How can an antibody cover a surface that is partly greasy and partly charged? This site on a STAS domain-containing protein set hydrophobic side chains from helices and a strand beside arginines, carboxylates and loop backbone. Burying hydrocarbon is generally favorable, but a polar group stripped of water needs a new partner.

Target: MTVKFEKEPHARHTMIRVSGRLRSKHLDELKVQLAEAQPRIVLDLNGVTLVDIEIVRFLNDCEDAGVELLNCRPYIREWMIRENEREE

Starting antibody Fv: VH: EVQLVQSGAEVKKPGSSVKVSCKASGGNSILSLFSWVRQAPGQGLEWMGAIVLFVDKTNYAQKFQGRVTITADESTSTAYMELSSLRSEDTAVYYCARGNYFLGYFKYWGQGTLVTVSS VL: NFMLTQPHSVSESPGKTVTISCTRSSGSIEDYFVQWYQQRPGSAPTTVIYEDSKRASGVPDRFSGSIDSSSNSASLTISGLKTEDEADYYCQSSTDDPTTQIFGGGTKLTVL

This is the structural model for those sequences.
């Protein structure tokens, strides 16, 4: 299953568009994309249709670290909230 | 809320080493940037280096390359800075600071550790 | 490598406005976020401004930060000066490697 990362550099931020089924096996590549991007970082999740628990946890970590999440689907956002409360 | 608590003041002889600890009360996030900054008496802030475990990366200021080692122990939520081959000009207050790798600023500062190097 | 140059000292009367400059020697100031830290004597620094112009939690709105691309500089502006604003102020910025942190030389603010 293909996941696509598209970077758009702008002055003082980098947009990373993610599309596909974003699963834990893609986590290393997502980390590389984030580590190579100049802050501020915006992840556009409009094309992300499916995630697993490890991605949910990582997205919470990213948001806590100042990564902006755009177009996160409601079920993913709700899952992130519930998982963040459990970890707290 | 995170608090950074550093180890106590030290008096060292020239040629020796010092290791300063910095314990975070809220734990370490793998995405956090831990930095060490020193301030000699009457002088400004001087960055020494940083550690980010997220990308398995340490980065040292050129002035300290070869003398400074920055490490972290996630199990104890503690970062360390070790400076070797101490000289009198290394007398300073040493601060740890915790920032956000993706935002590039230090939100939390430790209280500072005075290291005095004298014969 | 780059430097951030600040005036050594500035002074102004209570109630007035002061601006502290921070000029970047190489690379464009607008490509890298600027932070401002306040340090009172005997205390650790605290964050006043991050991401050029955002105030840290608890910082009064009379503190503001700005960028001037034409002079390749950042500024910290403090309006309505109070005696408790007397402190050292440091700007800080980075490079394409965000783990690299460069501080300005610091500015002593005296409120007369």
């Amino acid at each position: 299953m293909t996941v696509k990362f598209e970077k758009e550099p702008h002055a003082r931020h980098t947009m990373i568009r993610v599309s596909g089924r974003l699963r834990s096996k893609h986590l290393d590549e997502l980390k590389v994309q984030l580590a190579e991007a100049q802050p501020r970082i915006v992840l556009d999740l409009n094309g992300v249709t499916l995630v697993d628990i490890e991605i949910v946890r990582f997205l919470n970590d990213c948001e806590d670290a100042g990564v902006e999440l755009l177009n996160c689907r409601p079920y993913i956002r709700e899952w992130m909230i519930r998982e963040n409360e459990r970890e707290e | 809320e995170v608090q950074l608590v550093q180890s106590g003041a030290e008096v060292k002889k020239p040629g020796s080493s010092v290791k300063v600890s910095c314990k975070a009360s809220g734990g370490n996030s793998i995405l956090s940037l831990f930095s060490w900054v020193r301030q000699a008496p009457g002088q400004g802030l001087e960055w020494m280096g940083a550690i980010v475990l997220f990308v398995d990366k340490t980065n040292y200021a050129q002035k300290f390359q070869g003398r400074v080692t920055i490490t972290a122990d996630e199990s104890t939520s503690t970062a360390y800075m070790e400076l070797s081959s101490l000289r009198s000009e290394d007398t300073a207050v040493y601060y740890c600071a915790r920032g956000n790798y993706f935002l590039g600023y230090f939100k939390y500062w430790g209280q500072g550790t005075l290291v005095t190097v004298s014969s | 490598n780059f430097m951030l140059t600040q005036p050594h000292s500035v002074s102004e009367s209570p109630g007035k406005t002061v601006t502290i400059s921070c000029t970047r020697s190489s690379g464009s100031i607008e490509d890298y976020f600027v932070q401002w830290y306040q340090q009172r004597p005997g205390s650790a620094p605290t964050t006043v401004i991050y991401e050029d112009s955002k105030r840290a939690s608890g910082v009064p709105d009379r503190f503001s930060g700005s960028i001037d691309s034409s002079s390749n500089s950042a500024s910290l502006t403090i309006s309505g000066l109070k005696t408790e604003d007397e402190a050292d102020y440091y700007c800080q910025s980075s490079t394409d490697d965000p783990t690299t942190q460069i501080f300005g030389g610091g500015t002593k603010l005296t409120v007369l």

All structures and changes in binding described here were predicted by computation, and none was measured. The prefixes H: and L: mark the antibody's heavy and light chains, target residues have no prefix, and numbering is sequential along each chain. Each mutant was compared with the parent, the best design up to that point.

The first mutant carried L:F33N and L:P98M, and it ranked lower. In the parent, L:F33 of CDR-L1 lay against R12 and R40, and L:P98 of CDR-L3 against P39. The mutant could not be placed reliably on the target, so blaming the loss of that packing is only an inference.

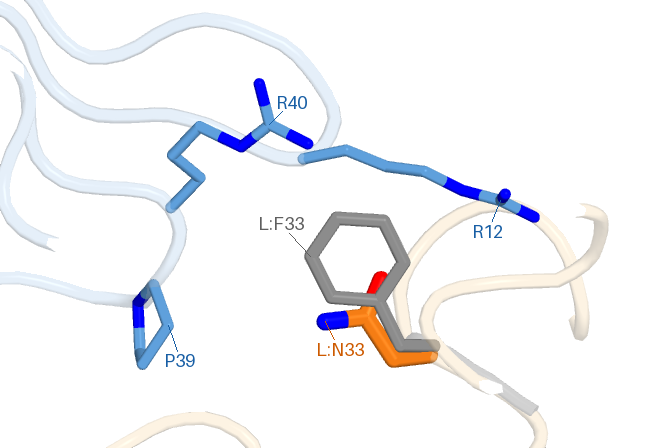
L:F33N near R12, P39 and R40, with the mutant laid onto the parent's pose (old side chain gray, new one orange, target residues blue). Here and below, any dashes link polar atoms that lie close in one sampled model; the text counts only contacts that most of the models share.

With H:Y101L and L:E30G, the modelled interface improved. The CDR-H3 tyrosine had only grazed A35 and P39, whereas leucine settled against A35, perhaps fitting the helix surface better. L:G30 kept the backbone hydrogen bond to R12, which required no side chain. Both substitutions were carried forward.

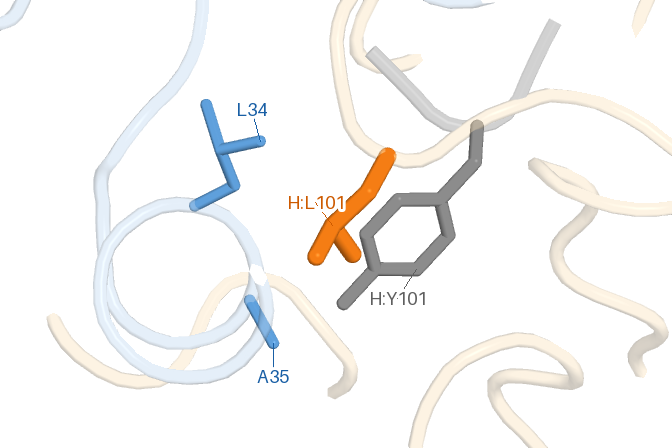
H:Y101L beside L34 and A35.

Combining L:F33Y with L:E51H sent computed binding sharply down. The parent's L:F33 had rested on R12 and P39, while L:E51 of CDR-L2 formed a salt bridge with R40. No trustworthy pose emerged for the mutant. Histidine cannot supply glutamate's negative charge, a plausible cause, although the added hydroxyl may also have mattered.

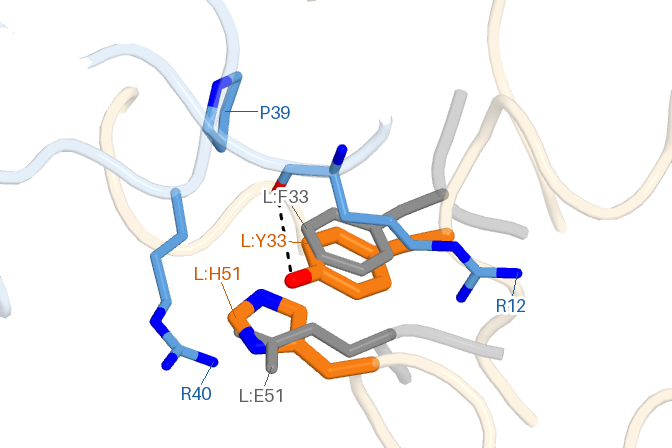
L:F33Y and L:E51H with R12, P39 and R40.

The pair H:N28S and L:T95H left the ranking about level. Neither residue at H:28, in CDR-H1, engaged the target steadily. L:H95 made a backbone hydrogen bond to Q38, and packing appeared elsewhere on V32 and R40, but these additions brought no clear benefit. The parent stayed.

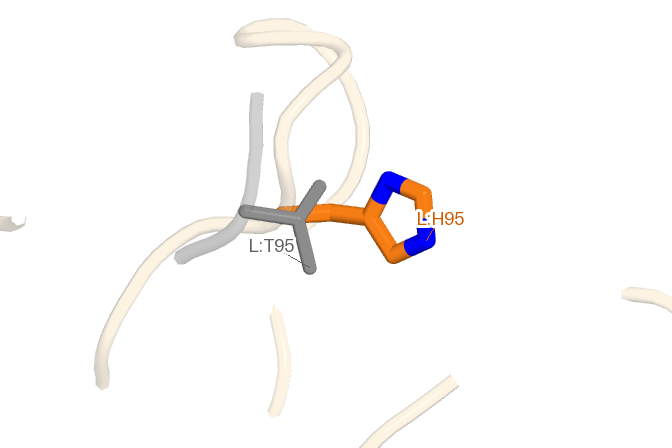
L:T95H, with no target residue near enough to be drawn.

After H:N28R and L:D31N, computed binding was essentially unchanged. The arginine formed salt bridges with D61 and E87, while L:31 remained only loosely associated with A11 and R12. Exposed ion pairs often scarcely repay the water they displace, which may have applied here. Neither substitution was kept.

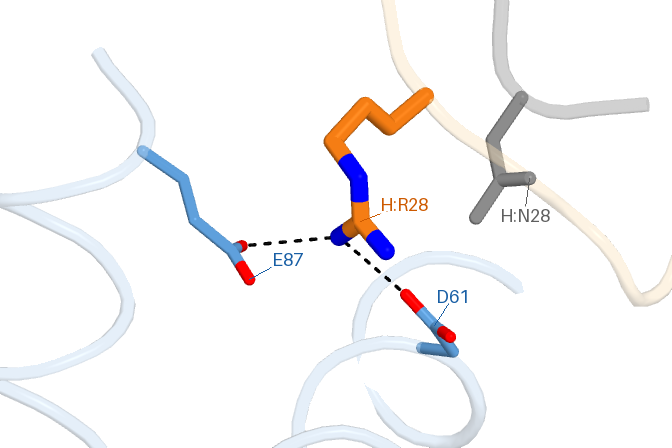
H:N28R with D61 and E87.

Together, H:F102G and L:S94Y were predicted to boost binding. The phenylalanine had covered L34, I41, A65 and V67; glycine instead made a main-chain hydrogen bond with the backbone of A65, while H:N100 lost its own bond there. H:L101 shifted from A35 onto L34 and I41, suggesting that removing the ring let its neighbor take over the hydrophobic patch. L:Y94 only brushed Q38, but its share could not be separated. This mutant became the parent.

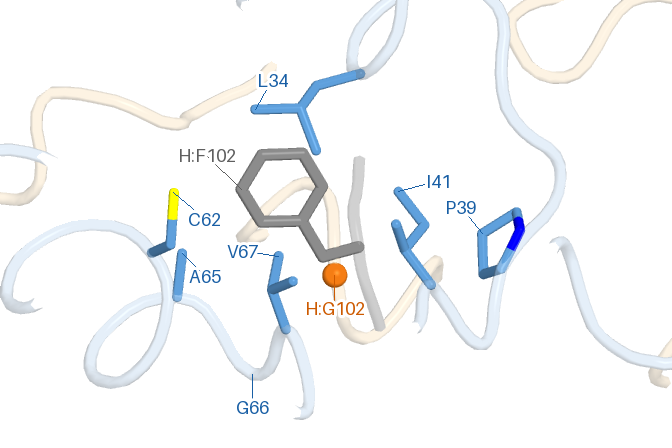
H:F102G among L34, P39, I41, A65 and V67.

On introducing H:L31Y and L:F33Y, the modelled interface deteriorated. Leucine in CDR-H1 had nestled against F58, C62 and A65, but tyrosine merely skimmed D64, possibly being too bulky for that spot. L:Y33 held on to R12 while losing P39 and R40, so both chains gave up packing.

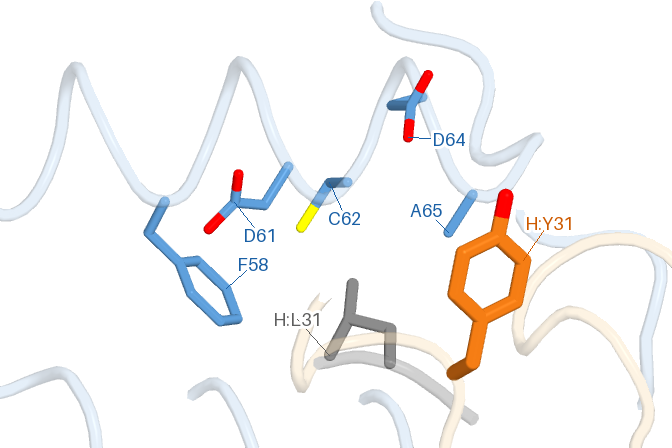
H:L31Y near F58, D61, C62, D64 and A65.

The mutant bearing H:S29T and H:L101H ranked below the parent. Histidine abandoned L34 and I41 for a faint contact with P39, consistent with a polar ring being ill suited to a hydrocarbon patch. At H:29, only a marginal contact with A65 was lost.

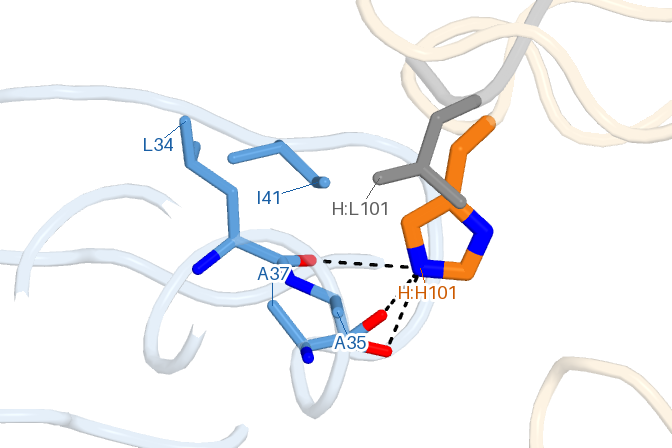
H:L101H with L34, A35, A37 and I41.

Substituting H:F54I and L:P98G made little difference to computed binding. In CDR-H2, isoleucine retained K31 and A35 and traded L34 for F58. Glycine surrendered most of the proline's contact with E36, A37 and Q38. New packing by H:V52 and H:L103 may have offset the losses, and the parent was retained.

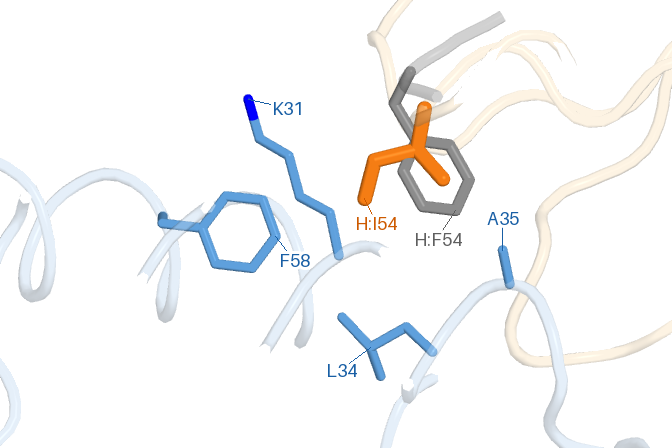
H:F54I beside K31, L34, A35 and F58.

H:L31W with L:I29E was predicted to diminish binding. Tryptophan left F58 and C62 and reached L34 and V67, while H:L101 lost L34 and I41. The large ring seemed to compete with CDR-H3 for the same patch. The backbone hydrogen bond from L:29 to R12 survived.

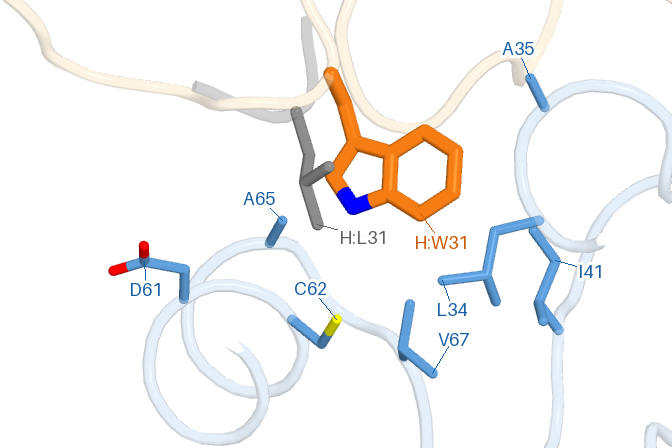
H:L31W among L34, I41, C62, A65 and V67.

When H:I30Y and L:P98Q were made, computed binding went down. Tyrosine kept F58, lost D61 and hydrogen-bonded to K31. Glutamine made only glancing contact with Q38 and P39, where proline had lain along E36 to Q38, and L:T95 lost its backbone bond to Q38. A looser CDR-L3 may have outweighed the new bond.

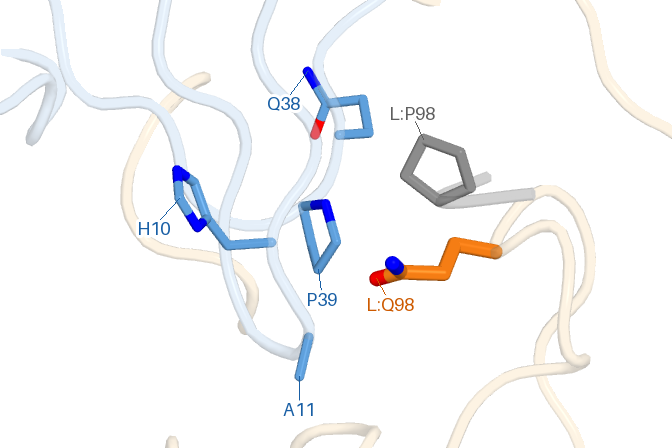
L:P98Q near target residues H10, A11, Q38 and P39, with the parent laid onto the mutant's pose.

Next came H:N100D and H:L103D, and the modelled interface improved. H:100 stayed against A65, while H:103 exchanged packing on G66 for a salt bridge with R40. A carboxylate beside that arginine offered the likeliest explanation, though neither aspartate was tested alone. Both passed into the parent.

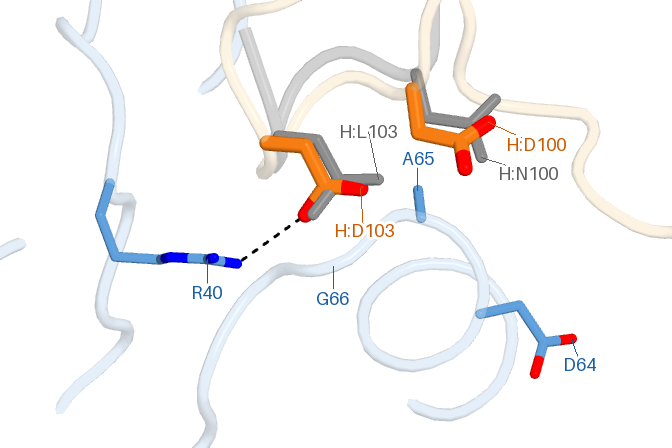
H:L103D and H:N100D with R40, D64, A65 and G66.

The combination of H:F54Y and L:P98I ranked lower. Tyrosine gained a hydrogen bond to K31 but let go of A35, perhaps a poor trade. Isoleucine touched A37 and Q38 just as proline had, so the contacts revealed no fault there, although proline's restraint on the backbone was gone.

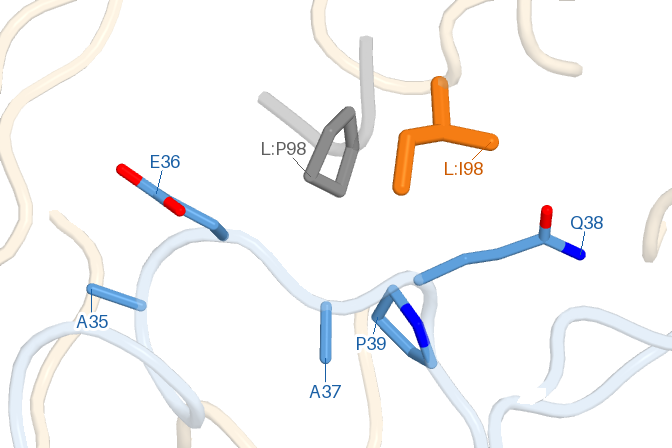
L:P98I alongside target residues A35 to P39.

With H:L101I and H:G102R, the modelled interface deteriorated severely. In the parent, leucine had covered L34, I41 and V67 while glycine bonded to the backbone of A65. The mutant's placement was too uncertain to interpret. Arginine may have crowded that close approach, or β-branched isoleucine may have fitted the patch poorly.

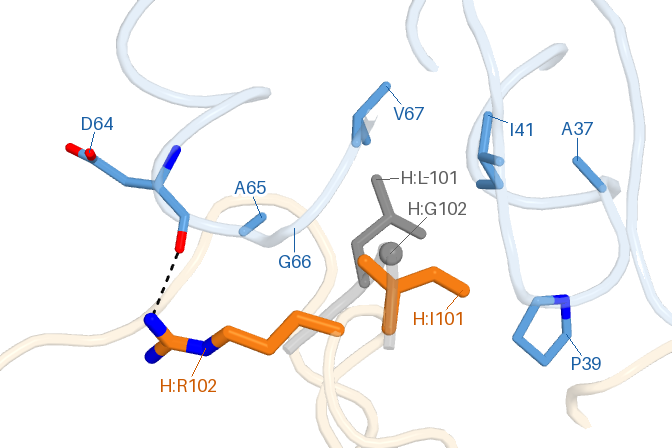
H:G102R and H:L101I near P39, I41, A65 and V67.

The substitutions H:F54W and H:L101W lowered computed binding. H:W54 added L34 to its contacts. H:W101 lay against L34, A35 and I41 and hydrogen-bonded to the backbone of L34, but lost V67, and the L:I29 bond to R12 disappeared. With so much gained, the contacts did not readily explain the decline.

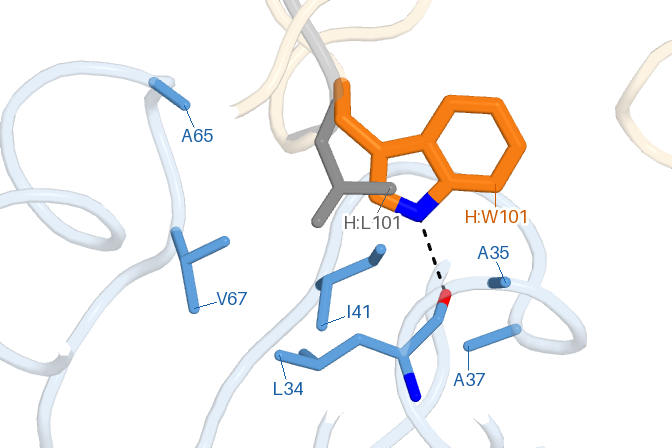
H:L101W among L34, A35, I41 and V67.

Pairing H:F54M with L:F33P was predicted to diminish binding. Methionine spread over K31, L34, A35 and F58, though H:L101 lost I41. Proline scarcely reached R12 and P39 and no longer met R40. The missing aromatic face, a good partner for flat guanidinium groups, may have been the greater cost.

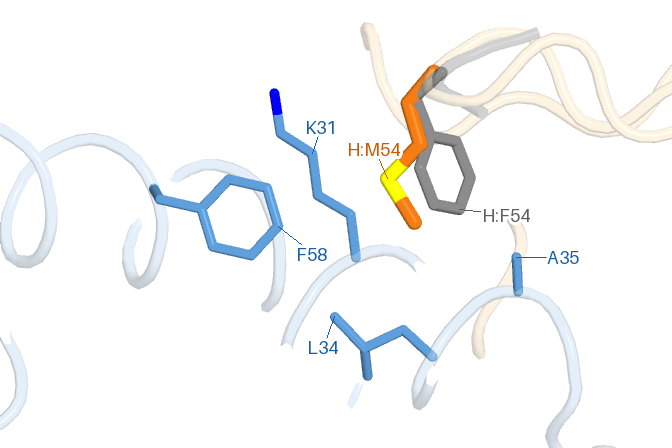
H:F54M with K31, L34, A35 and F58.

For H:G99R with L:D31S, computed binding went up markedly. Arginine lay against P39, where glycine had made no lasting contact, but formed no salt bridge with the target. Serine lost the main-chain bond to R12, and L:I29 lost its backbone bond to that residue too. The new packing may have helped, yet these contacts hardly accounted for so large a gain. The mutant became the parent.

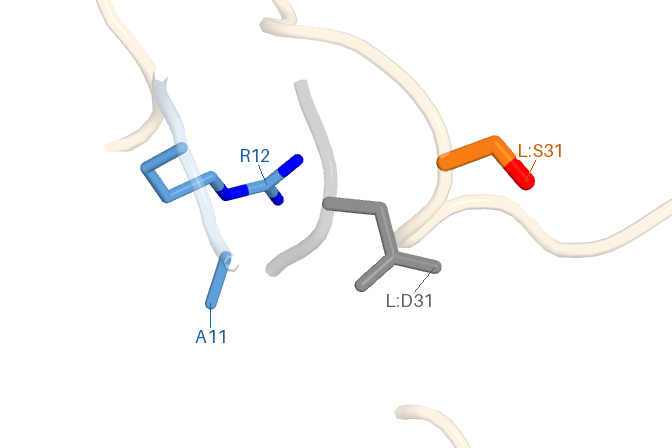
L:D31S beside A11 and R12.

A mutant with H:N28D and H:I30R ranked about the same and was not adopted. H:28 lost a slight contact with D64. Arginine leaned on D61 as isoleucine had, without forming a salt bridge despite their opposite charges.

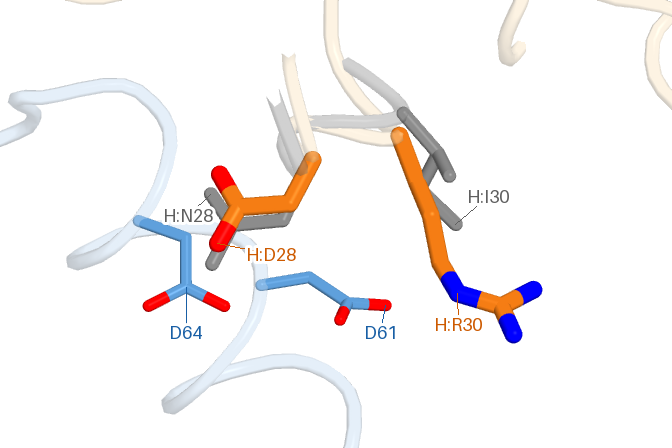
H:I30R and H:N28D with D61 and D64.

The best design overall therefore carried H:G99R, H:N100D, H:Y101L, H:F102G, H:L103D, L:E30G, L:D31S and L:S94Y. It ranked far higher than the starting antibody, and its interface was predicted with confidence.

Final design: VH: EVQLVQSGAEVKKPGSSVKVSCKASGGNSILSLFSWVRQAPGQGLEWMGAIVLFVDKTNYAQKFQGRVTITADESTSTAYMELSSLRSEDTAVYYCARRDLGDGYFKYWGQGTLVTVSS VL: NFMLTQPHSVSESPGKTVTISCTRSSGSIGSYFVQWYQQRPGSAPTTVIYEDSKRASGVPDRFSGSIDSSSNSASLTISGLKTEDEADYYCQSYTDDPTTQIFGGGTKLTVL

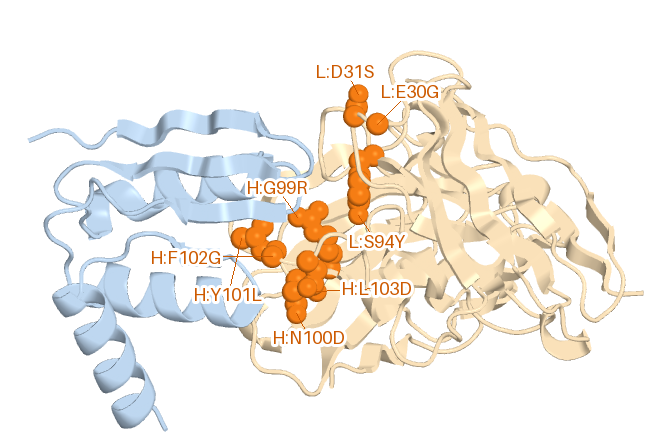
The final complex, with the target pale blue, the antibody pale orange and side chains that differ from the start as orange spheres.

Against this target, the predictions favored a CDR-H3 with leucine at H:101 on L34, I41 and V67, and glycine at H:102 against the backbone of A65. Around them, the preferred design placed arginine at H:99 on P39 and aspartates at H:100 and H:103, although the H:103 salt bridge was not among the final contacts. H:L31 and H:F54 supplied hydrophobic packing on the helices.

In the light chain, the favored arrangement met R40 and R12 with the carboxylates of L:E51 and L:D52 and the ring of L:F33, and laid L:P98 along E36 to Q38. Because substitutions came in pairs, each individual preference remains an inference.

The predictions argued against large aromatics at H:31, histidine or tryptophan at H:101, arginine at H:102, and replacing L:F33 or L:E51. Extra polar contacts from H:28, H:30 or H:54 brought no evident gain. What ranked best was moderately sized hydrophobic side chains on the greasy patch, room for a close backbone approach, and acidic partners for the target's arginines.